User: The target is a thioredoxin domain-containing protein.

Target sequence: MRKIVICGAKWCTPCKHVLNTLRVQVEQERPGTTEYIDLQEEPQAIDKYKVYKIPMVILEEDGKPLRSYVGTYPNHLEIVKWLKGELNDRDL

Starting nanobody, numbered sequentially: QVQLQESGGGLVQAGGSLRLSCAASGSTVSDSLVTWYRQAPGKQREWVATMIPGGDAFYASSVEGRFTLSRDNAKNTVYLQMNSLKPEDTAVYYCNLWDGRATYWGQGTQVTVSS

In silico complex, binder last:
């Protein structure tokens, strides 16, 4: 099962932008394939995903982090193709 | 080779303050995740606070508002300022660093808060 994980925090303005744009777009195409983690609510995610900057978008398959992005993200169409199994994580 | 040296622990009365230091060599703290954990006798290790490379900090609810992380890049050191200390803050405090490749631990520094 492929999904994306988005790590952020309430005070993080760029995190709000990712949630209102990229996340919304992916959910419209593939509902239920995104997860948002507020790092102050779930601090164990900082170590699990080795968060070094927020917002961080992680490609996850069967609970295993495959690849992460900060600052620049694949567009939602590329993410949707990956979610469908039509791309490898390395193509993004 | 990455090494971490914690310091600044000690005995302090409730309501007092201490500043812990985590000095790193072999890696750059501003490019790393630096986390403080603590462990009291007979308890599991507890997350206290994390500073990410961008300089943002995250705190456990039990310490938020009382503890503050800061970073001095010239000294390659992360600080944990602990104010309004309580007896329940008594623990060995550990610095942990993730440099993008591997995780490293310091030896720990004892903090004892007397009532």
């Amino acid at each position: 099962m492929r999904k994306i994980v988005i790590c952020g925090a309430k005070w993080c303005t760029p995190c709000k932008h990712v949630l209102n744009t990229l996340r919304v777009q992916v959910e419209q195409e593939r509902p239920g394939t995104t997860e948002y983690i507020d790092l102050q609510e779930e601090p164990q995610a900082i170590d699990k995903y080795k968060v070094y900057k927020i917002p961080m978008v992680i490609l996850e398959e069967d609970g295993k982090p495959l690849r992460s992005y900060v600052g620049t993200y694949p567009n939602h169409l590329e993410i949707v193709k990956w979610l469908k199994g039509e791309l490898n994580d390395r193509d993004l | 080779q990455v090494q971490l040296q914690e310091s600044g622990g000690g005995l302090v009365q409730a309501g007092g303050s201490l500043r812990l230091s985590c000095a790193a060599s072999g890696s750059t703290v501003s490019d790393s995740l630096v986390t403080w954990y603590r462990q009291a006798p007979g308890k599991q290790r507890e997350w206290v606070a994390t500073m990410i490379p961008g300089g943002d900090a995250f705190y456990a609810s039990s310490v938020e508002g009382r503890f503050t992380l800061s970073r001095d890049n010239a000294k390659n050191t992360v600080y944990l300022q602990m104010n309004s200390l309580k007896p329940e803050d008594t623990a060995v405090y550990y610095c942990n660093l993730w440099d993008g490749r591997a995780t490293y631990w310091g030896q720990g520094t004892q903090v004892t808060v007397s009532s």

Expert: All structures and binding outcomes here are computed predictions, not measurements.

User: The first round changes the nanobody's aspartate 56 to glutamate. This CDR2 residue rests against target Trp11. What happens?

Expert: Predicted binding is about the same. Glu56 still meets Trp11, and its extra length adds no partner, so the starting design remains the running best.

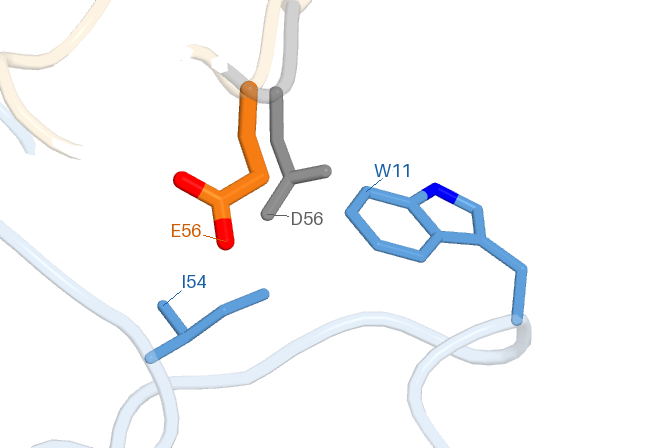
Aspartate 56 to glutamate near target Trp11 and Ile54, with the old side chain gray, the new orange and target residues blue. Here and below, any dashes link polar atoms that lie close in one sampled model; the text goes by what most predictions agree on, which may be fewer bonds.

User: What about phenylalanine 58 to tyrosine with tyrosine 59 to lysine? In CDR2, Phe58 touches target Trp11, Leu39, Gln40, Ile46 and Ile54, while Tyr59 grazes Gln40.

Expert: The pair is predicted to weaken binding, and no reliable pose emerges. A hydroxyl may suit that largely hydrophobic patch poorly, but either substitution could be responsible.

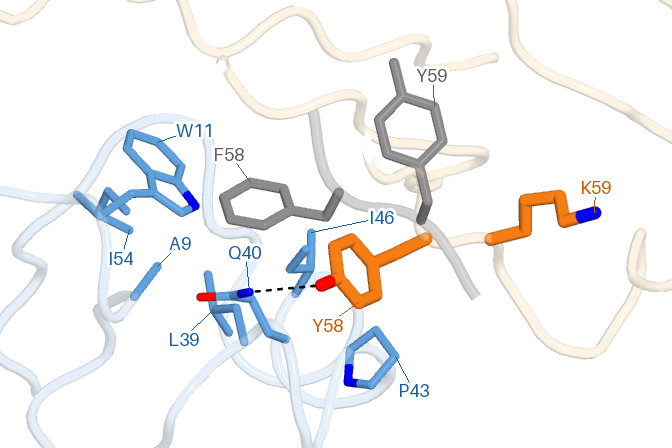
Phenylalanine 58 to tyrosine and tyrosine 59 to lysine, near target Trp11, Gln40 and Ile46.

User: And phenylalanine 58 to leucine alone, at that same patch?

Expert: This is expected to be a weaker binder, with uncertain placement. Leucine is hydrophobic but smaller, and may cover too little of the patch in this design.

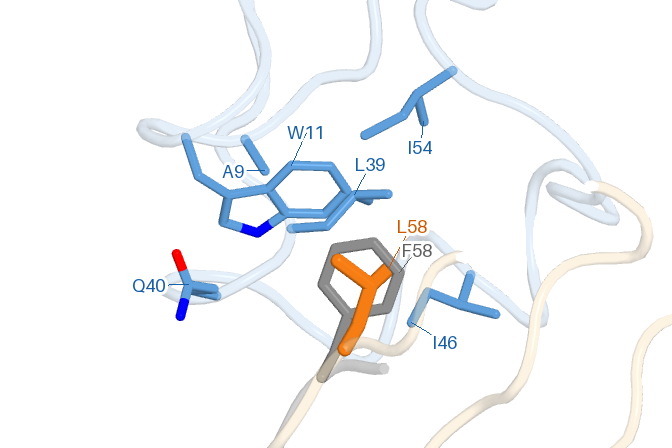
Phenylalanine 58 to leucine, near target Trp11, Leu39 and Ile46.

User: Next is aspartate 56 to asparagine, beside target Trp11.

Expert: Predicted binding hardly moves. Asn56 keeps the Trp11 contact, suggesting the negative charge is dispensable. Aspartate stays.

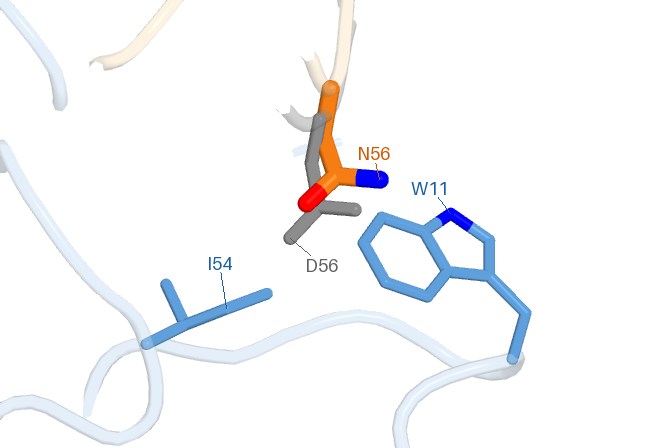
Aspartate 56 to asparagine, near target Trp11 and Ile54.

User: How about threonine 50 to aspartate with tyrosine 59 to phenylalanine? Thr50, in CDR2, lies against target Ile46, and Tyr59 skims Gln40.

Expert: Together they are predicted to diminish binding sharply, leaving no dependable pose. Burying a charge against isoleucine could be costly, though this round cannot separate the substitutions.

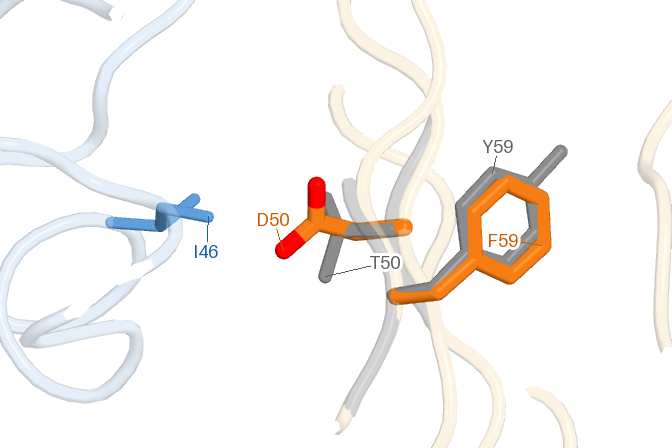
Threonine 50 to aspartate and tyrosine 59 to phenylalanine, overlaid on the earlier pose near target Ile46.

User: Now threonine 50 to glycine with proline 53 to glycine, in CDR2. The old residues touch target Ile46 and Tyr52, respectively.

Expert: A weaker binder is expected, and its position is unresolved. Two glycines remove packing surface and probably loosen the loop.

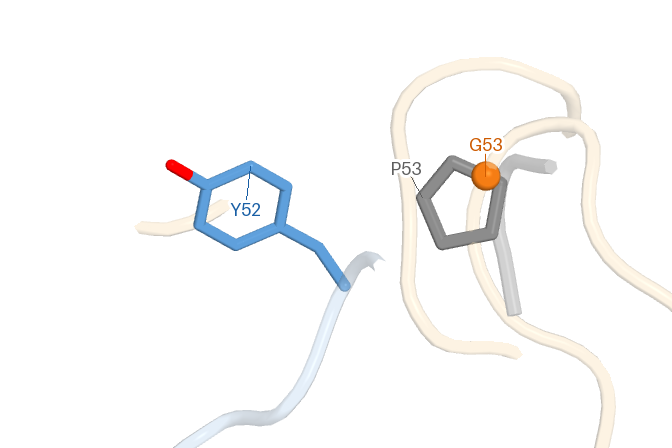
Proline 53 to glycine, overlaid on the earlier pose near target Tyr52.

User: What does proline 53 to histidine do to that contact with target Tyr52?

Expert: It is predicted to weaken binding, with no clear docking arrangement. Proline may both brace the loop and fit the aromatic ring in a way histidine cannot.

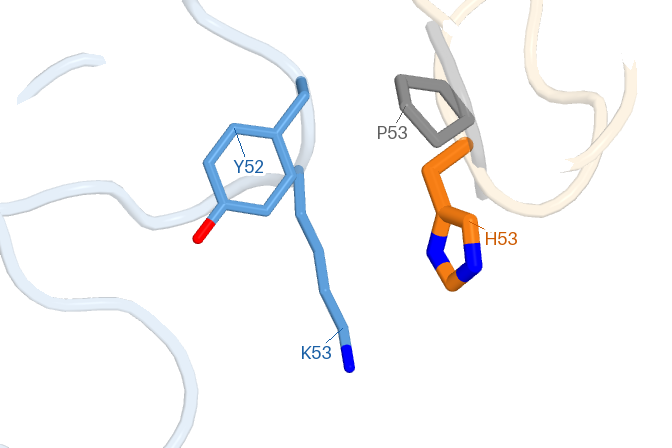
Proline 53 to histidine, near target Tyr52 and Lys53.

User: Next door in CDR2 comes glycine 54 to serine. The glycine only brushes target Tyr52.

Expert: This is predicted to boost binding greatly, and becomes the running best. Ser54 forms a backbone-to-backbone hydrogen bond with target Tyr52 and leans on target Lys53. Being less flexible than glycine, serine may steady the backbone for that bond.

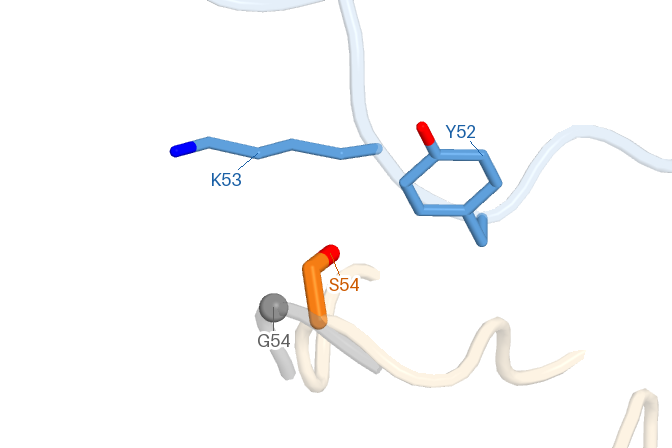
Glycine 54 to serine, near target Tyr52 and Lys53.

User: With Ser54 in place, what about tyrosine 59 to phenylalanine, at the edge of target Gln40?

Expert: Predicted binding is essentially level, so tyrosine stays. Phe59 hydrogen-bonds to Gln40 through its backbone, which needs no hydroxyl. That makes Asp50 the likelier cause of the earlier pair's predicted loss.

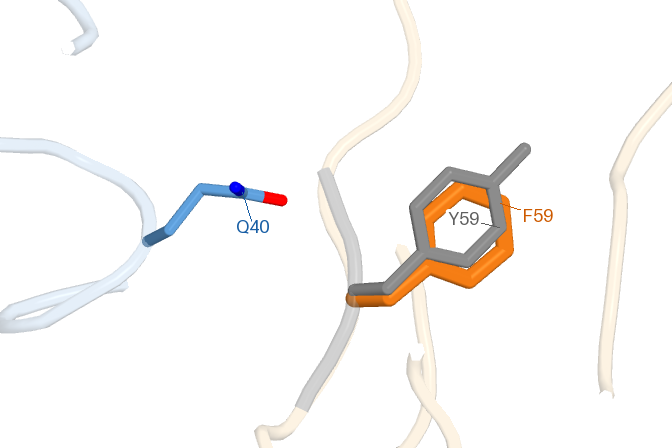
Tyrosine 59 to phenylalanine, near target Gln40.

User: Then isoleucine 52 to tyrosine with proline 53 to leucine? In CDR2, Ile52 contacts target Val51, Tyr52 and Lys53, and Pro53 contacts target Tyr52.

Expert: The variant is expected to be a much weaker binder, without a trustworthy pose. Added bulk or the lost proline could distort the loop leading into Ser54.

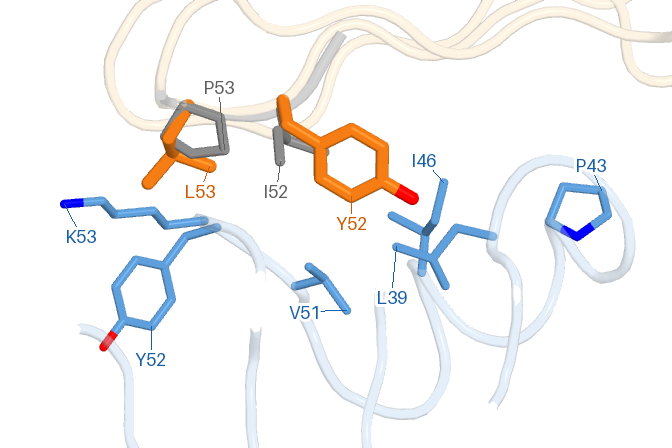
Isoleucine 52 to tyrosine and proline 53 to leucine, overlaid on the earlier pose near target Val51, Tyr52 and Lys53.

User: What about phenylalanine 58 to histidine, in the patch around target Leu39 and Ile46?

Expert: It is predicted to diminish binding severely, and the complex is poorly defined. Histidine's ring is probably too polar for these neighbors.

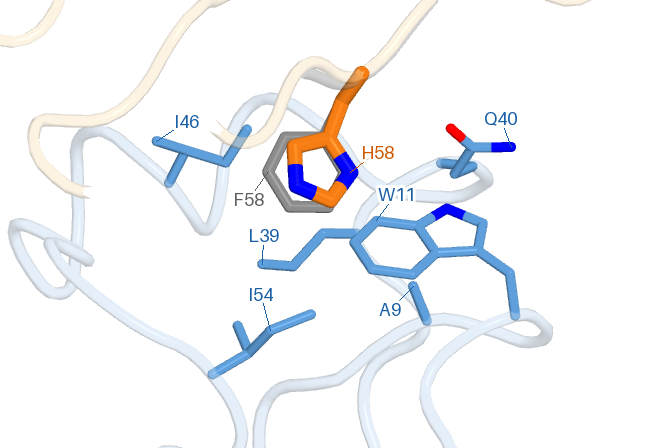
Phenylalanine 58 to histidine, overlaid on the earlier pose near target Trp11, Leu39 and Ile46.

User: This round pairs isoleucine 52 to leucine with tryptophan 98 to tyrosine. Ile52 meets target Val51, Tyr52 and Lys53, while Trp98, in CDR3, rests on target Lys50.

Expert: The combination is predicted to weaken binding. Both new residues keep the same partners, so the contacts do not explain the drop.

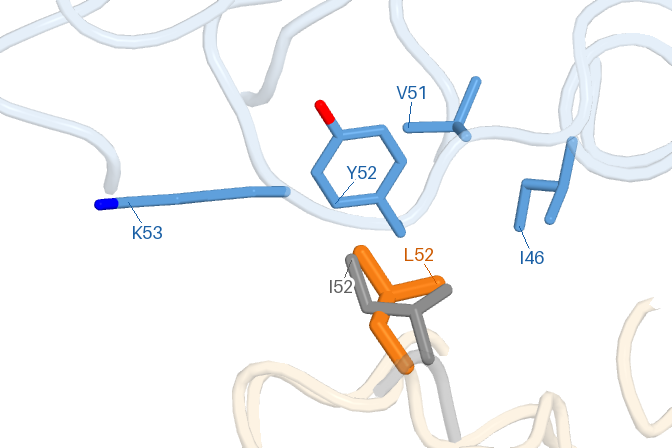
Isoleucine 52 to leucine, near target Val51, Tyr52 and Lys53.

User: And phenylalanine 58 to tryptophan, where the ring lies among target Trp11, Leu39 and Ile46?

Expert: A far weaker binder is expected, with no convincing pose. The double ring may be too large for the space.

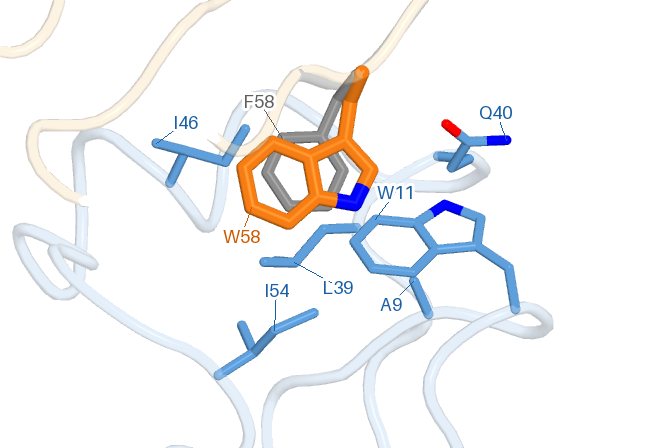
Phenylalanine 58 to tryptophan, overlaid on the earlier pose near target Trp11, Leu39 and Ile46.

User: Next is alanine 57 to threonine. This CDR2 alanine makes only glancing contact with target Trp11 and Gln40.

Expert: The substitution is predicted to strengthen binding and joins Ser54 in the running best. Thr57 remains peripheral, but neighboring Phe58 now also reaches target Ala9. Threonine favors an extended backbone, so it may help indirectly by positioning the strand.

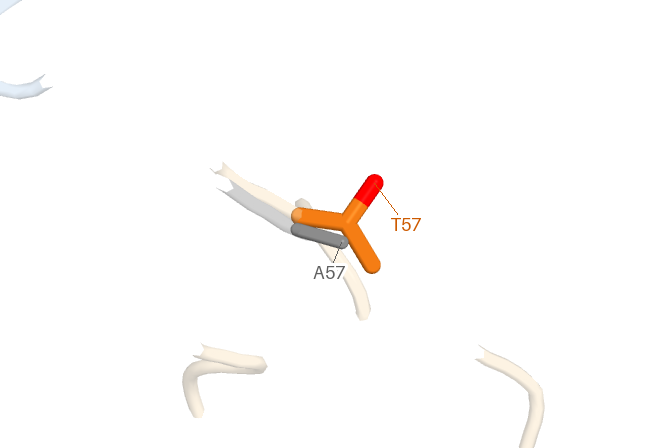
Alanine 57 to threonine, with no target residue close enough to draw.

User: What about isoleucine 52 to leucine by itself, against target Val51, Tyr52 and Lys53?

Expert: It is predicted to weaken binding substantially. Leu52 touches the same residues, so contacts offer no explanation. Isoleucine's branching near the backbone may matter for fit or loop shape.

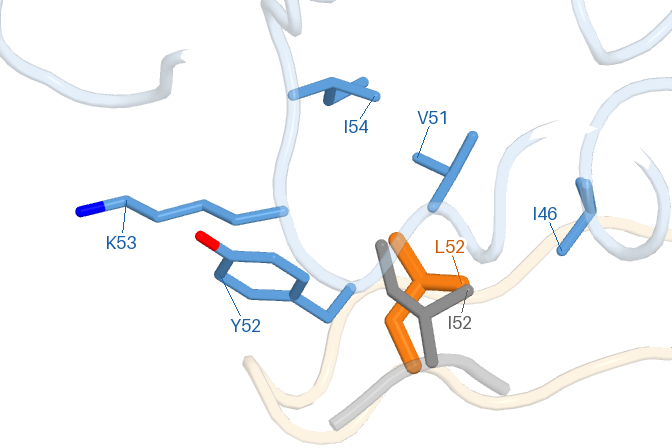
Isoleucine 52 to leucine, near target Ile46, Val51, Tyr52 and Lys53.

User: Now serine 54 to tyrosine. The serine bonds to target Tyr52's backbone and touches target Lys53.

Expert: Expect a much weaker binder, whose placement is uncertain. A large ring may crowd the close approach that the backbone bond requires.

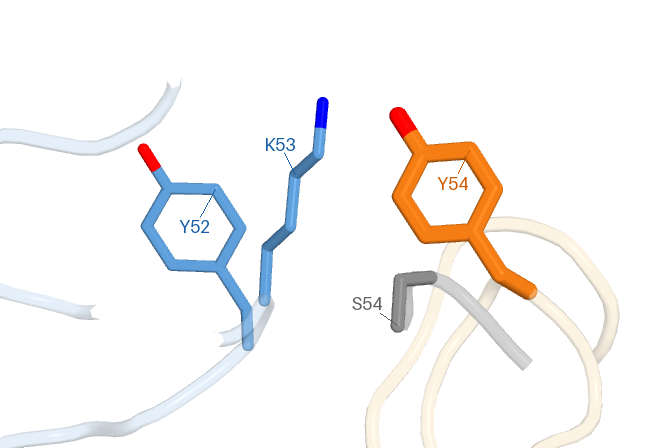
Serine 54 to tyrosine, near target Tyr52 and Lys53.

User: How does threonine 50 to isoleucine fare, facing target Ile46?

Expert: It is predicted to diminish binding markedly. Ile50 still touches target Ile46, as the nanobody's Ile52 now does. However, Ile52 loses target Lys53, Phe58 loses target Ala9, and a backbone hydrogen bond between Tyr59 and target Gln40 disappears. The extra bulk seems to shift CDR2.

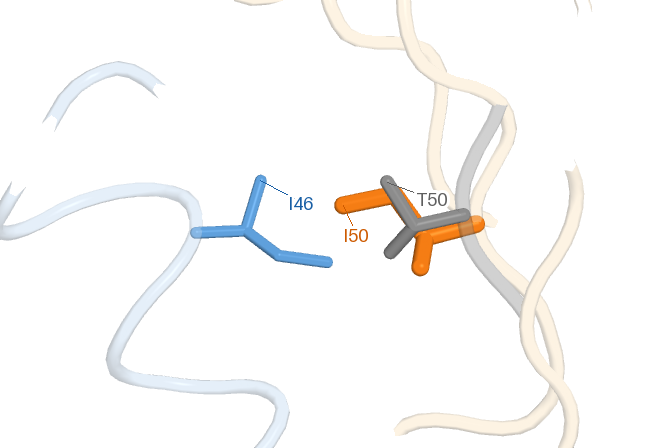
Threonine 50 to isoleucine, near target Ile46.

User: And phenylalanine 58 to serine? The ring now contacts target Ala9, Trp11, Leu39, Gln40, Ile46 and Ile54.

Expert: This is expected to be a far weaker binder, with no settled pose. Small, polar serine probably leaves the hydrophobic patch unfilled.

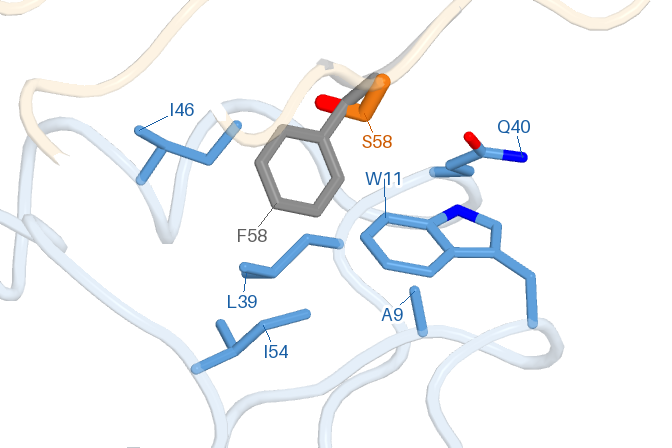
Phenylalanine 58 to serine, overlaid on the earlier pose near target Trp11, Leu39 and Ile46.

User: What about phenylalanine 58 to leucine with tryptophan 98 to tyrosine? Phe58 covers that same patch, and Trp98 lies against target Lys50.

Expert: The pair is predicted to boost binding and becomes the running best. Leu58 keeps only target Leu39, Gln40 and Ile46, Tyr98 stays on target Lys50, and Ile52 loses target Val51. These reduced contacts do not explain the gain. Leu58 alone lowered predicted binding in the starting design, so its effect may depend on Ser54, Thr57 or Tyr98. Neither substitution can take the credit alone.

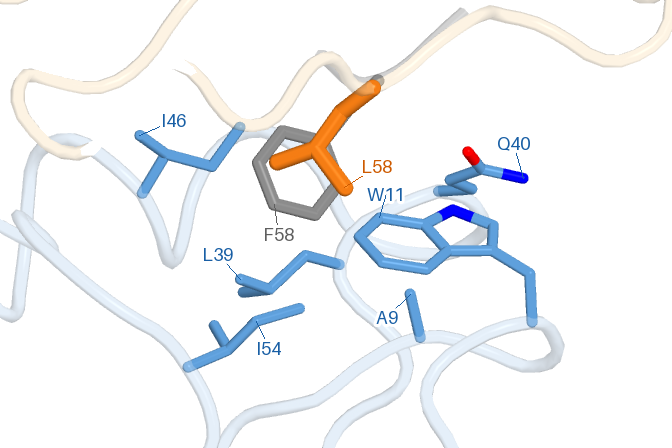
Phenylalanine 58 to leucine, near target Leu39, Gln40 and Ile46.

User: Which design is best overall?

Expert: That last one, carrying Ser54, Thr57, Leu58 and Tyr98. It has a confidently modelled interface and is expected to be a much stronger binder than the starting nanobody.

Final sequence: QVQLQESGGGLVQAGGSLRLSCAASGSTVSDSLVTWYRQAPGKQREWVATMIPSGDTLYASSVEGRFTLSRDNAKNTVYLQMNSLKPEDTAVYYCNLYDGRATYWGQGTQVTVSS

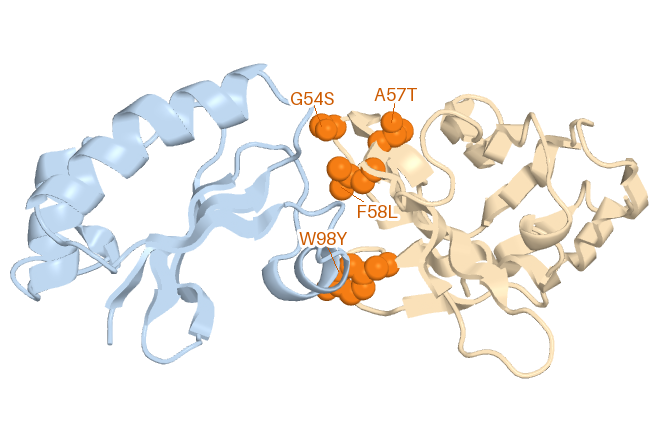
The final complex, with the target pale blue, the nanobody pale orange and changed side chains as orange spheres.

User: What does this target want from a binder?

Expert: The predictions favor an interface carried mainly by CDR2. Against target Tyr52 and Lys53, they prefer Ile52, Pro53 and a small serine at 54 that allows backbone hydrogen bonding. Near target Leu39, Gln40 and Ile46, they favor a medium-sized hydrophobic residue at 58: phenylalanine, or leucine alongside the other final substitutions. Compact threonine suits position 50, against target Ile46, and also position 57.

Around this core, Tyr59's backbone and framework Glu64 hydrogen-bond to target Gln40, Leu33 meets target Ile46, Trp47 meets target Gln40 and Pro43, and an aromatic residue at 98 covers target Lys50. Position 56 accepts aspartate, glutamate or asparagine, and 59 tolerates phenylalanine.

The predictions argue against polar or oversized residues at 58, extra bulk and probably charge at 50, a large ring at 54, and replacing Pro53 or Ile52, even when the swap is as modest as isoleucine to leucine.